# A minibinder against a Stage 0 sporulation protein A homolog

The binder covers an acidic helix near the start of the target, together with a neighboring loop. Exposed proline, leucine and phenylalanine side chains offer nonpolar footholds among the glutamates. The target is a Stage 0 sporulation protein A homolog from Bacillota, and the binder is a 65-residue miniprotein.

Target sequence: MNILLLEDEPLELEQLEFMIHSCYPMFKFVKASKESHALAAAQIALKKQECFDLAFIDIKLPGKSGLEVAAELKEKFPLMELVIVTAYQDFQYAQYSIKLGVMDYLVKPLVEEELVKVLKKFLKKHPEMEHHSELVWQVLNVIKTSYKNQLLLADVAQRLHISTSSLSRHFSEEMGMPFSEYLIHYRVEMAKLFLNINKDWSIQQIADETGFNSQHYFCKAFKRITGKAPKEYRKLNRVGDGFFHEQ

Starting binder: SKEELKKKVIKQLKFYTRAFDEKIDNHPNKKYYEIGGQLFTKEEALSLFINKLSEYTEMYKELSQ

The predicted pose of the binder on its target:
Amino acid sequence: MNILLLEDEPLELEQLEFMIHSCYPMFKFVKASKESHALAAAQIALKKQECFDLAFIDIKLPGKSGLEVAAELKEKFPLMELVIVTAYQDFQYAQYSIKLGVMDYLVKPLVEEELVKVLKKFLKKHPEMEHHSELVWQVLNVIKTSYKNQLLLADVAQRLHISTSSLSRHFSEEMGMPFSEYLIHYRVEMAKLFLNINKDWSIQQIADETGFNSQHYFCKAFKRITGKAPKEYRKLNRVGDGFFHEQ
Amino acid sequence: SKEELKKKVIKQLKFYTRAFDEKIDNHPNKKYYEIGGQLFTKEEALSLFINKLSEYTEMYKELSQ
Repeated sequence: MNILLLEDEPLELEQLEFMIHSCYPMFKFVKASKESHALAAAQIALKKQECFDLAFIDIKLPGKSGLEVAAELKEKFPLMELVIVTAYQDFQYAQYSIKLGVMDYLVKPLVEEELVKVLKKFLKKHPEMEHHSELVWQVLNVIKTSYKNQLLLADVAQRLHISTSSLSRHFSEEMGMPFSEYLIHYRVEMAKLFLNINKDWSIQQIADETGFNSQHYFCKAFKRITGKAPKEYRKLNRVGDGFFHEQ
Repeated sequence: SKEELKKKVIKQLKFYTRAFDEKIDNHPNKKYYEIGGQLFTKEEALSLFINKLSEYTEMYKELSQ
């Protein structure tokens, strides 16, 4: 699922991306700070036979170009849903949004609750994306809370009332890797954190606290993913810290 | 309503204060800071945050009159 964000203020563009990503981490973003960047991104997407499924467009851009860009994007991507972002004092531009068939609009200042309502409206209108994204999101939440323990895809699938093969397929298609491989990557990322903050923990203790069944398997997985053995990884970070402290 | 807008302004002040801490205050020695996919010097990044926080602070004061 590809989302276009058009906003000229860097902090507001970053906030919008952060808020959407926090709710739906599976969404992919294309960021544009001006109309020419948005139109160039559209041409690149068309050449790759890709589309934007949803666009957030700030009409506060200089002149009337925000609404004109929205119209041009809608012509190129007729199934794309539009959300107009507007400042309270700029509400007069809302009339033009009706002619474009805009799905919704958000009035600044943006808050997560209002953004979530708009995203839920989009997903209700496109239930194949909600079902696909919601299943994967639920799996990701189970990983977050349970990665330390034994975690089987079959148990997750049973909890979600879906076949293991269906969940495996949906997860692999959206995440670009199998569930078991993603879980290993997540555990390794947590291990990197624990190696840095718990400098007195043994490698065995890191393996245990990140859900690996043995230190041997942990070390092999960690080296495969990071390129370094865990002890080597910790030593490089310790040398960097010790070097600054010794000065 | 006026009270709902005040609550939104407080949320924005909290958001950008936390973002400032996470991006700049916790990493004071970077040459460049990435914000919204663009690179800024420390002075430019500070200006962005100061202007944004000032905008919402003024809005809060106006709504509290």

All structures and outcomes here are computed predictions, plausible but untested by experiment. Each candidate is made from, and compared with, the reference, meaning the best design so far. Residues belong to the binder unless identified as the target's.

## 1. Gln12 to Phe

Gln12, in the first helix, hydrogen-bonds to target Gln15 and the backbone of target Leu110, and rests against target Pro109. With Phe here, affinity is expected to fall sharply. The candidate has no reliable bound arrangement, plausibly because the bulky ring can make neither hydrogen bond.

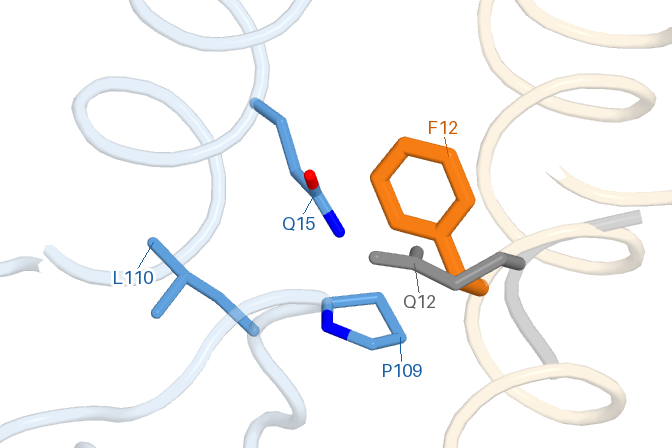
Gln12 to Phe beside target Gln15, Pro109 and Leu110, with the old side chain gray, the new one orange and target residues blue. These views use one predicted model apiece and draw its polar contacts as dashes; a bond that most other predictions lack is treated as absent in the text.

## 2. Lys52 to Tyr

Lys52, in the second helix, forms salt bridges with target Glu9 and Glu12 and lies against target Leu11. The Tyr variant is predicted to bind far less tightly than the reference. The binder shifts, and Tyr touches all three residues and hydrogen-bonds to target Glu12, apparently a poor substitute for charge pairing.

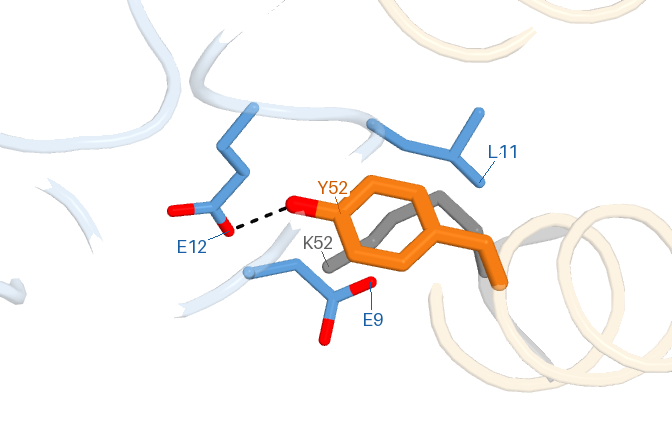
Lys52 to Tyr, with target Glu9, Leu11 and Glu12.

## 3. Ala19 to Leu and Gly36 to Ala

Ala19, in the first helix, has no lasting target contact, while the loop residue Gly36 hydrogen-bonds through its backbone to target Glu14. This candidate's computed affinity rises above the reference's.

In a shifted pose, Ala36 keeps that bond and nestles against target Pro10, Leu13 and Glu14, while Leu19 grazes target Leu11 and Glu14. Added nonpolar burial may explain the gain, though neither swap is tested alone. Both carry forward in the new reference.

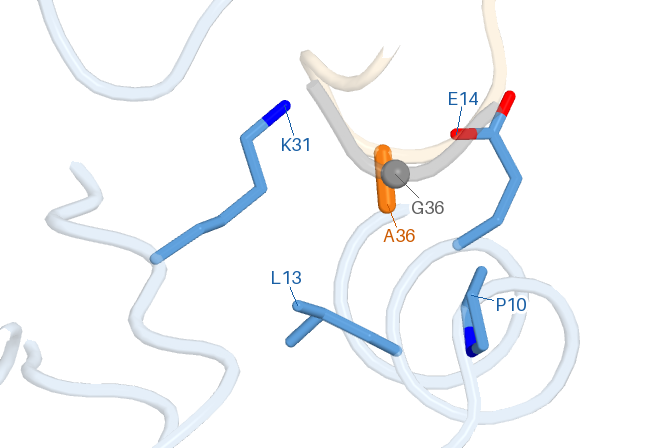
Gly36 to Ala, with the old binder overlaid on the new pose near target Pro10, Leu13, Glu14 and Lys31.

## 4. Asn26 to His and Gly37 to Gln

Asn26, in the first helix, makes no stable contact, and Gly37, in the loop, brushes target Lys31. The candidate is predicted to bind less strongly. His26 stays unengaged and Gln37 leans on target Lys31, but the binder moves and Ala36 loses its packing against target Glu14. The loop may need glycine's flexibility, although the paired swaps leave this uncertain.

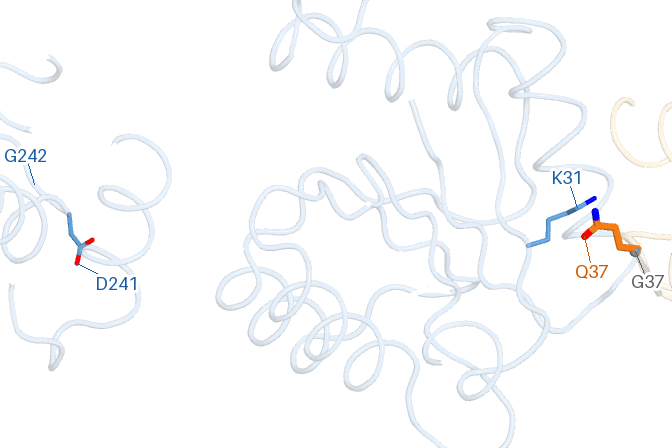
Gly37 to Gln, with target Lys31, Asp241 and Gly242.

## 5. Lys52 to Tyr

In the current reference, Lys52 still pairs with target Glu9 and Glu12 and lies along target Leu11 and Glu12. After the swap, predicted binding deteriorates greatly. Tyr hydrogen-bonds to both glutamates, but the pose changes, costing Gln12 its bond to target Leu110 and Tyr16 its packing against target Gln15. Again, the acidic pair seems to need a positive partner.

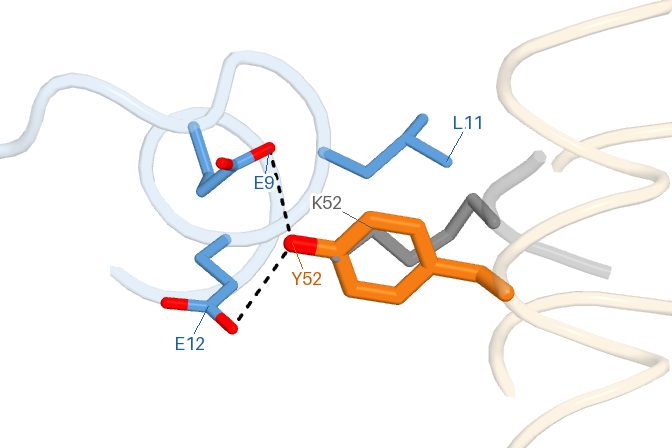
Lys52 to Tyr beside target Glu9, Leu11 and Glu12.

## 6. Lys23 to His and Phe40 to Asp

Lys23, in the first helix, forms a salt bridge with target Glu14, and Phe40, in the second strand, covers target Pro10. With both swaps, affinity is expected to drop steeply. No dependable pose emerges. Mostly neutral His would weaken the charge pair, and Asp would bring negative charge to a nonpolar contact amid acidic residues. Either could be responsible.

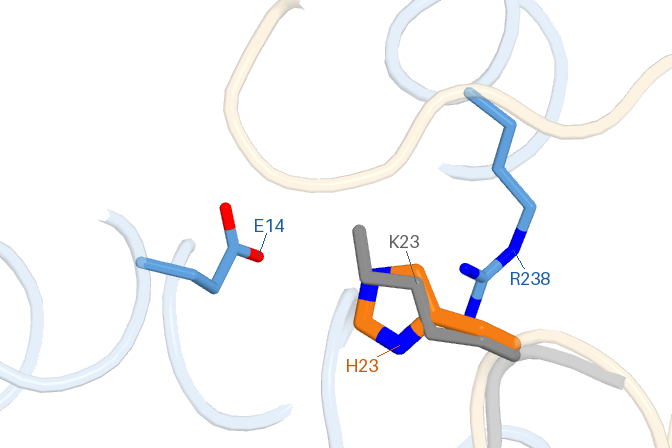
Lys23 to His, with the variant overlaid on the earlier pose near target Glu14 and Arg238.

## 7. Lys11 to His and Phe40 to Leu

Lys11, in the first helix, pairs with target Glu113, while Phe40 rests on target Pro10. This candidate is expected to bind much less tightly than the reference. In the altered pose, His11 touches target Val111 without the salt bridge, and Leu40 has no steady partner. Both losses could matter, and their shares cannot be separated.

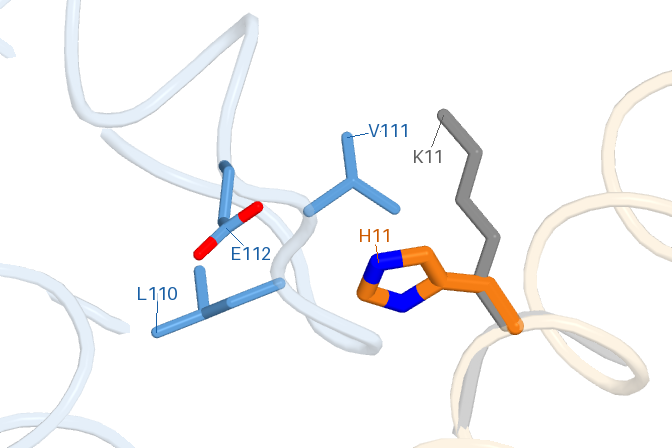
Lys11 to His, with the old binder overlaid on the new pose near target Leu110, Val111 and Glu112.

## 8. Glu22 to Tyr and Phe40 to Tyr

Glu22, in the first helix, has no persistent contact, whereas Phe40 meets target Pro10. The candidate's predicted affinity stays about level with the reference's. Tyr22 remains unengaged and Tyr40 still covers the proline, suggesting that either aromatic ring serves. Elsewhere, Leu19 replaces Ala36 in packing against target Glu14, and Gln12 loses its bond to target Leu110. Neither swap is kept.

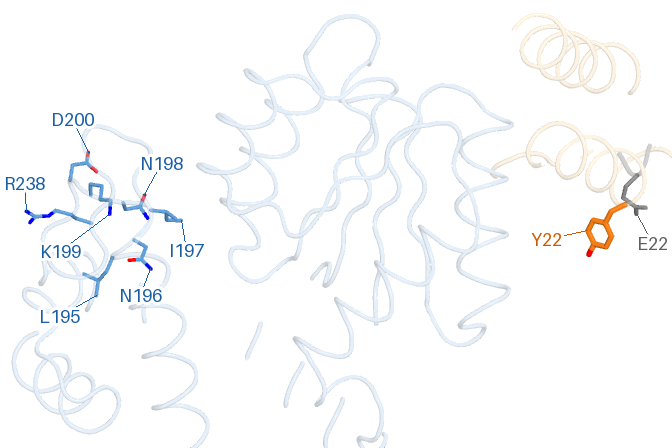
Glu22 to Tyr, with target Leu195 through Asp200 and Arg238.

## 9. Tyr16 to Trp and Gln38 to Met

Tyr16, in the first helix, lies against target Leu11 and Gln15 and hydrogen-bonds to both, reaching the leucine's backbone. Gln38, in the second strand, skims target Pro10 and Ser33. The candidate is expected to bind more weakly.

Trp16 contacts target Leu11, Glu12 and Gln15 without hydrogen bonds, and Met38 settles on target Pro10. The added packing may not repay the loss of tyrosine's polar contacts.

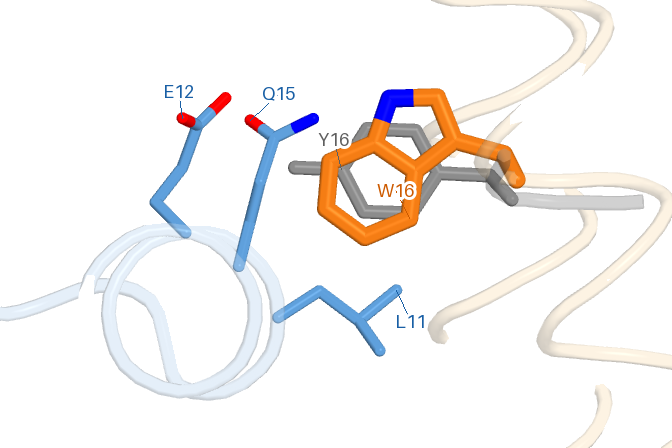
Tyr16 to Trp, with target Leu11, Glu12 and Gln15.

## 10. Lys8 to His

Lys8, in the first helix, runs across target Pro109 and Val111 to a salt bridge with target Glu114. Modelled binding deteriorates markedly after this swap. His keeps only the valine contact, and as the binder shifts, Leu5 leaves target Pro109. Lysine's long chain and charged tip both appear useful here.

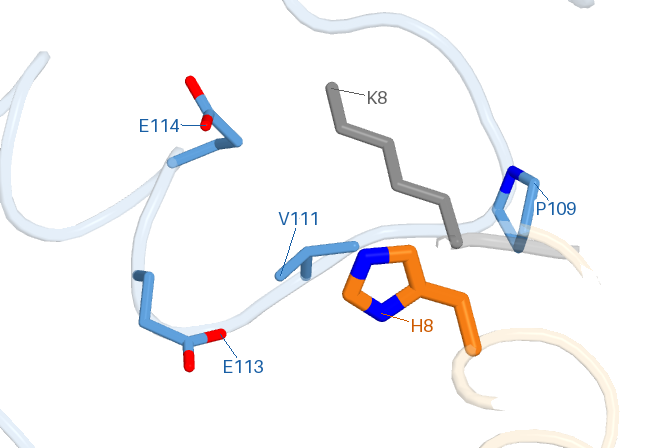
Lys8 to His, with target Pro109, Val111, Glu113 and Glu114.

## 11. Leu5 to Ala and Gln38 to Ile

Leu5, early in the first helix, sits against target Pro109, and Gln38 lightly touches target Pro10 and Ser33. With these swaps, affinity is predicted to decrease greatly. The binder moves, and neither new residue holds a contact. Shortening Leu5 plausibly uncovers part of target Pro109, though Ile38 may contribute to the loss.

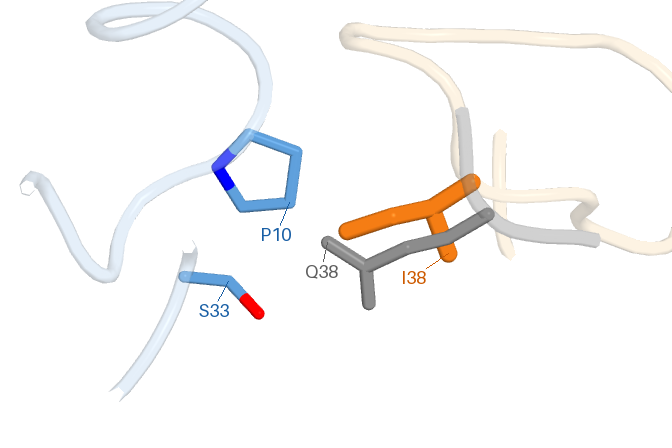
Gln38 to Ile, with target Pro10 and Ser33.

## 12. Tyr16 to Gly

Tyr16 supplies packing and hydrogen bonds to target Leu11 and Gln15. The Gly variant is expected to bind less tightly than the reference. Those contacts vanish, and glycine may also loosen the helix. In the shifted pose, Lys8 gains hydrogen bonds to the backbone of target Val107 and Pro109, perhaps cushioning the loss.

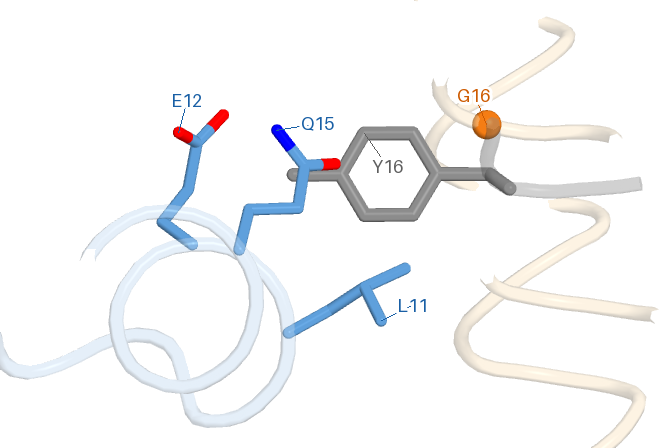
Tyr16 to Gly, with target Leu11, Glu12 and Gln15.

## 13. Gly37 to Arg

Gly37 makes only glancing contact with target Lys31. The Arg variant's computed affinity sinks far below the reference's. Arg finds no stable partner, and the binder repositions. Despite some new contacts around target Pro109, Leu5 leaves that proline, Tyr16 loses its packing on target Leu11, and Lys23 its salt bridge. A large side chain here may distort the loop.

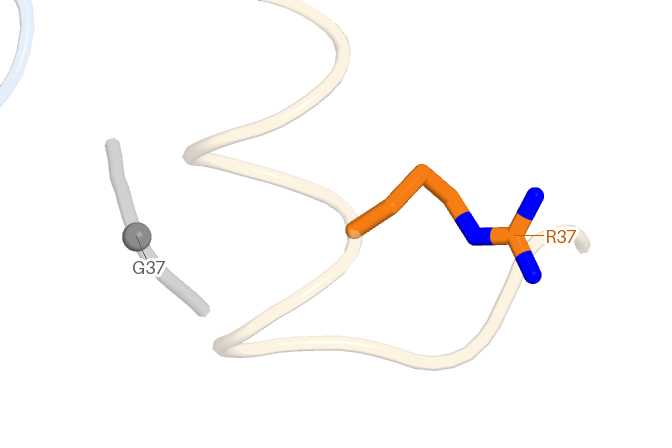
Gly37 to Arg, with the old binder overlaid on the new pose and no target residue near enough to draw.

## 14. Phe15 to Thr and His27 to Glu

Phe15, in the first helix, lies against target Gln15 and Phe18, while the loop residue His27 has no steady partner. The candidate is predicted to bind far less strongly.

Thr15 touches the same residues plus target Met19, and Glu27 stays unengaged. The pose changes, however, breaking Gln12's bond to target Leu110 and parting Leu48 from target Pro10. The larger ring may help seat the helix, although added negative charge could also hurt.

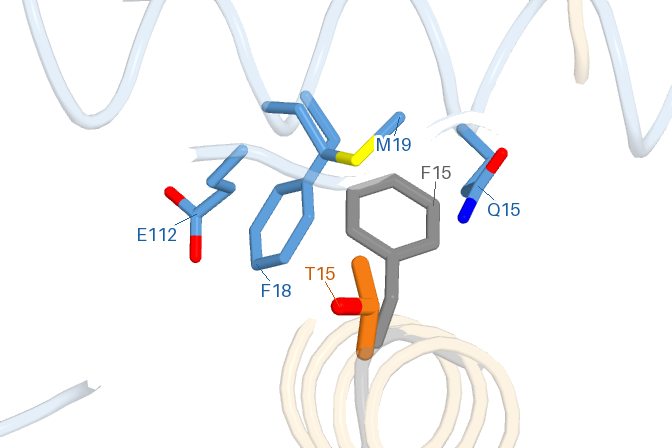
Phe15 to Thr, with the old binder overlaid on the new pose near target Gln15, Phe18, Met19 and Glu112.

## 15. Gln12 to Asn

Gln12 links target Gln15 and the target Leu110 backbone through hydrogen bonds, and touches target Pro109. Predicted binding improves after the swap. Asn gives up the proline contact but keeps both bonds, while Leu19 and Lys23 gain packing against target Glu14. The shorter amide may let the helix settle closer, with less side-chain motion to freeze. This candidate becomes the reference.

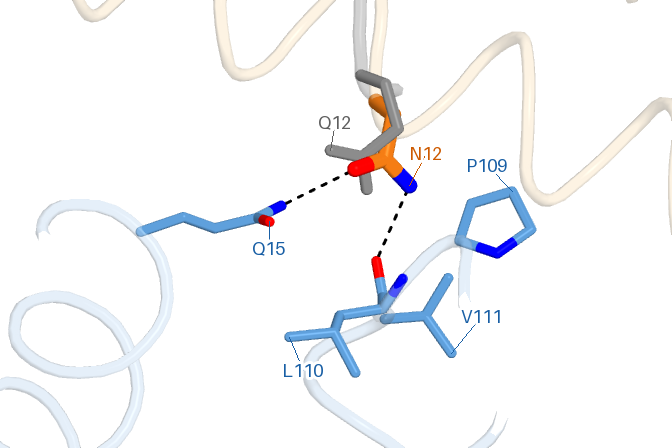
Gln12 to Asn, with target Gln15, Pro109, Leu110 and Val111.

## 16. Phe15 to Arg and Lys23 to Ile

Phe15 contacts target Gln15 and Phe18, and Lys23 both lies along and pairs with target Glu14. With these swaps, affinity is expected to plunge. No trustworthy pose is available to explain it, but charging a nonpolar contact and removing a salt bridge are both plausible causes.

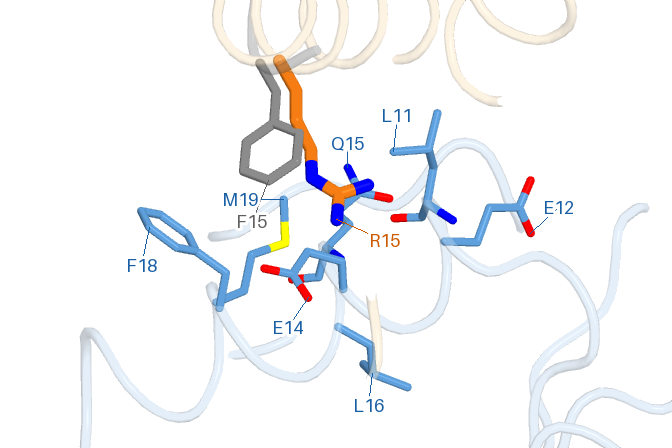
Phe15 to Arg, with the variant overlaid on the earlier pose near target residues including Glu14, Gln15, Phe18 and Met19.

## The resulting design

The best design is candidate 15, which carries Gln12 to Asn, Ala19 to Leu and Gly36 to Ala. It is predicted to bind far better than the starting binder, with a confidently modelled interface.

Final binder: SKEELKKKVIKNLKFYTRLFDEKIDNHPNKKYYEIAGQLFTKEEALSLFINKLSEYTEMYKELSQ

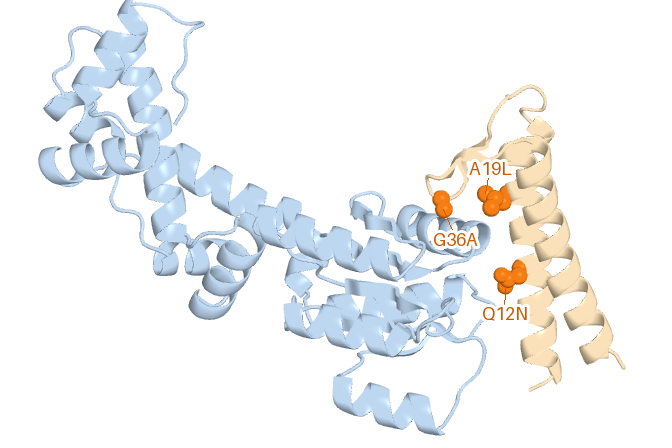
The whole final complex, with the target pale blue, the binder pale orange and side chains that differ from the start as orange spheres.

## What the target wants

The predictions favor lysines facing the target's glutamates: Lys8 for target Glu114, Lys11 for target Glu113, Lys23 for target Glu14, and Lys52 for target Glu9 and Glu12. The evidence is clearest at positions 8 and 52, which are tested alone.

They also favor nonpolar cover, with Leu5 and Tyr56 on target Pro109, Phe15 on target Phe18, and an aromatic ring at position 40 on target Pro10. Ile35, Leu48 and Phe49, never varied, complete the packing around target Pro10 and Leu11, while Leu19 and Ala36 together add contact around target Glu14. For hydrogen bonding, position 12 prefers a short amide, and position 16 suits tyrosine's combination of ring and hydroxyl.

The predictions disfavor a bulky ring at position 12, large side chains in place of Gly37, and trading a salt bridge for neutral contacts, even when the new residue still touches the target.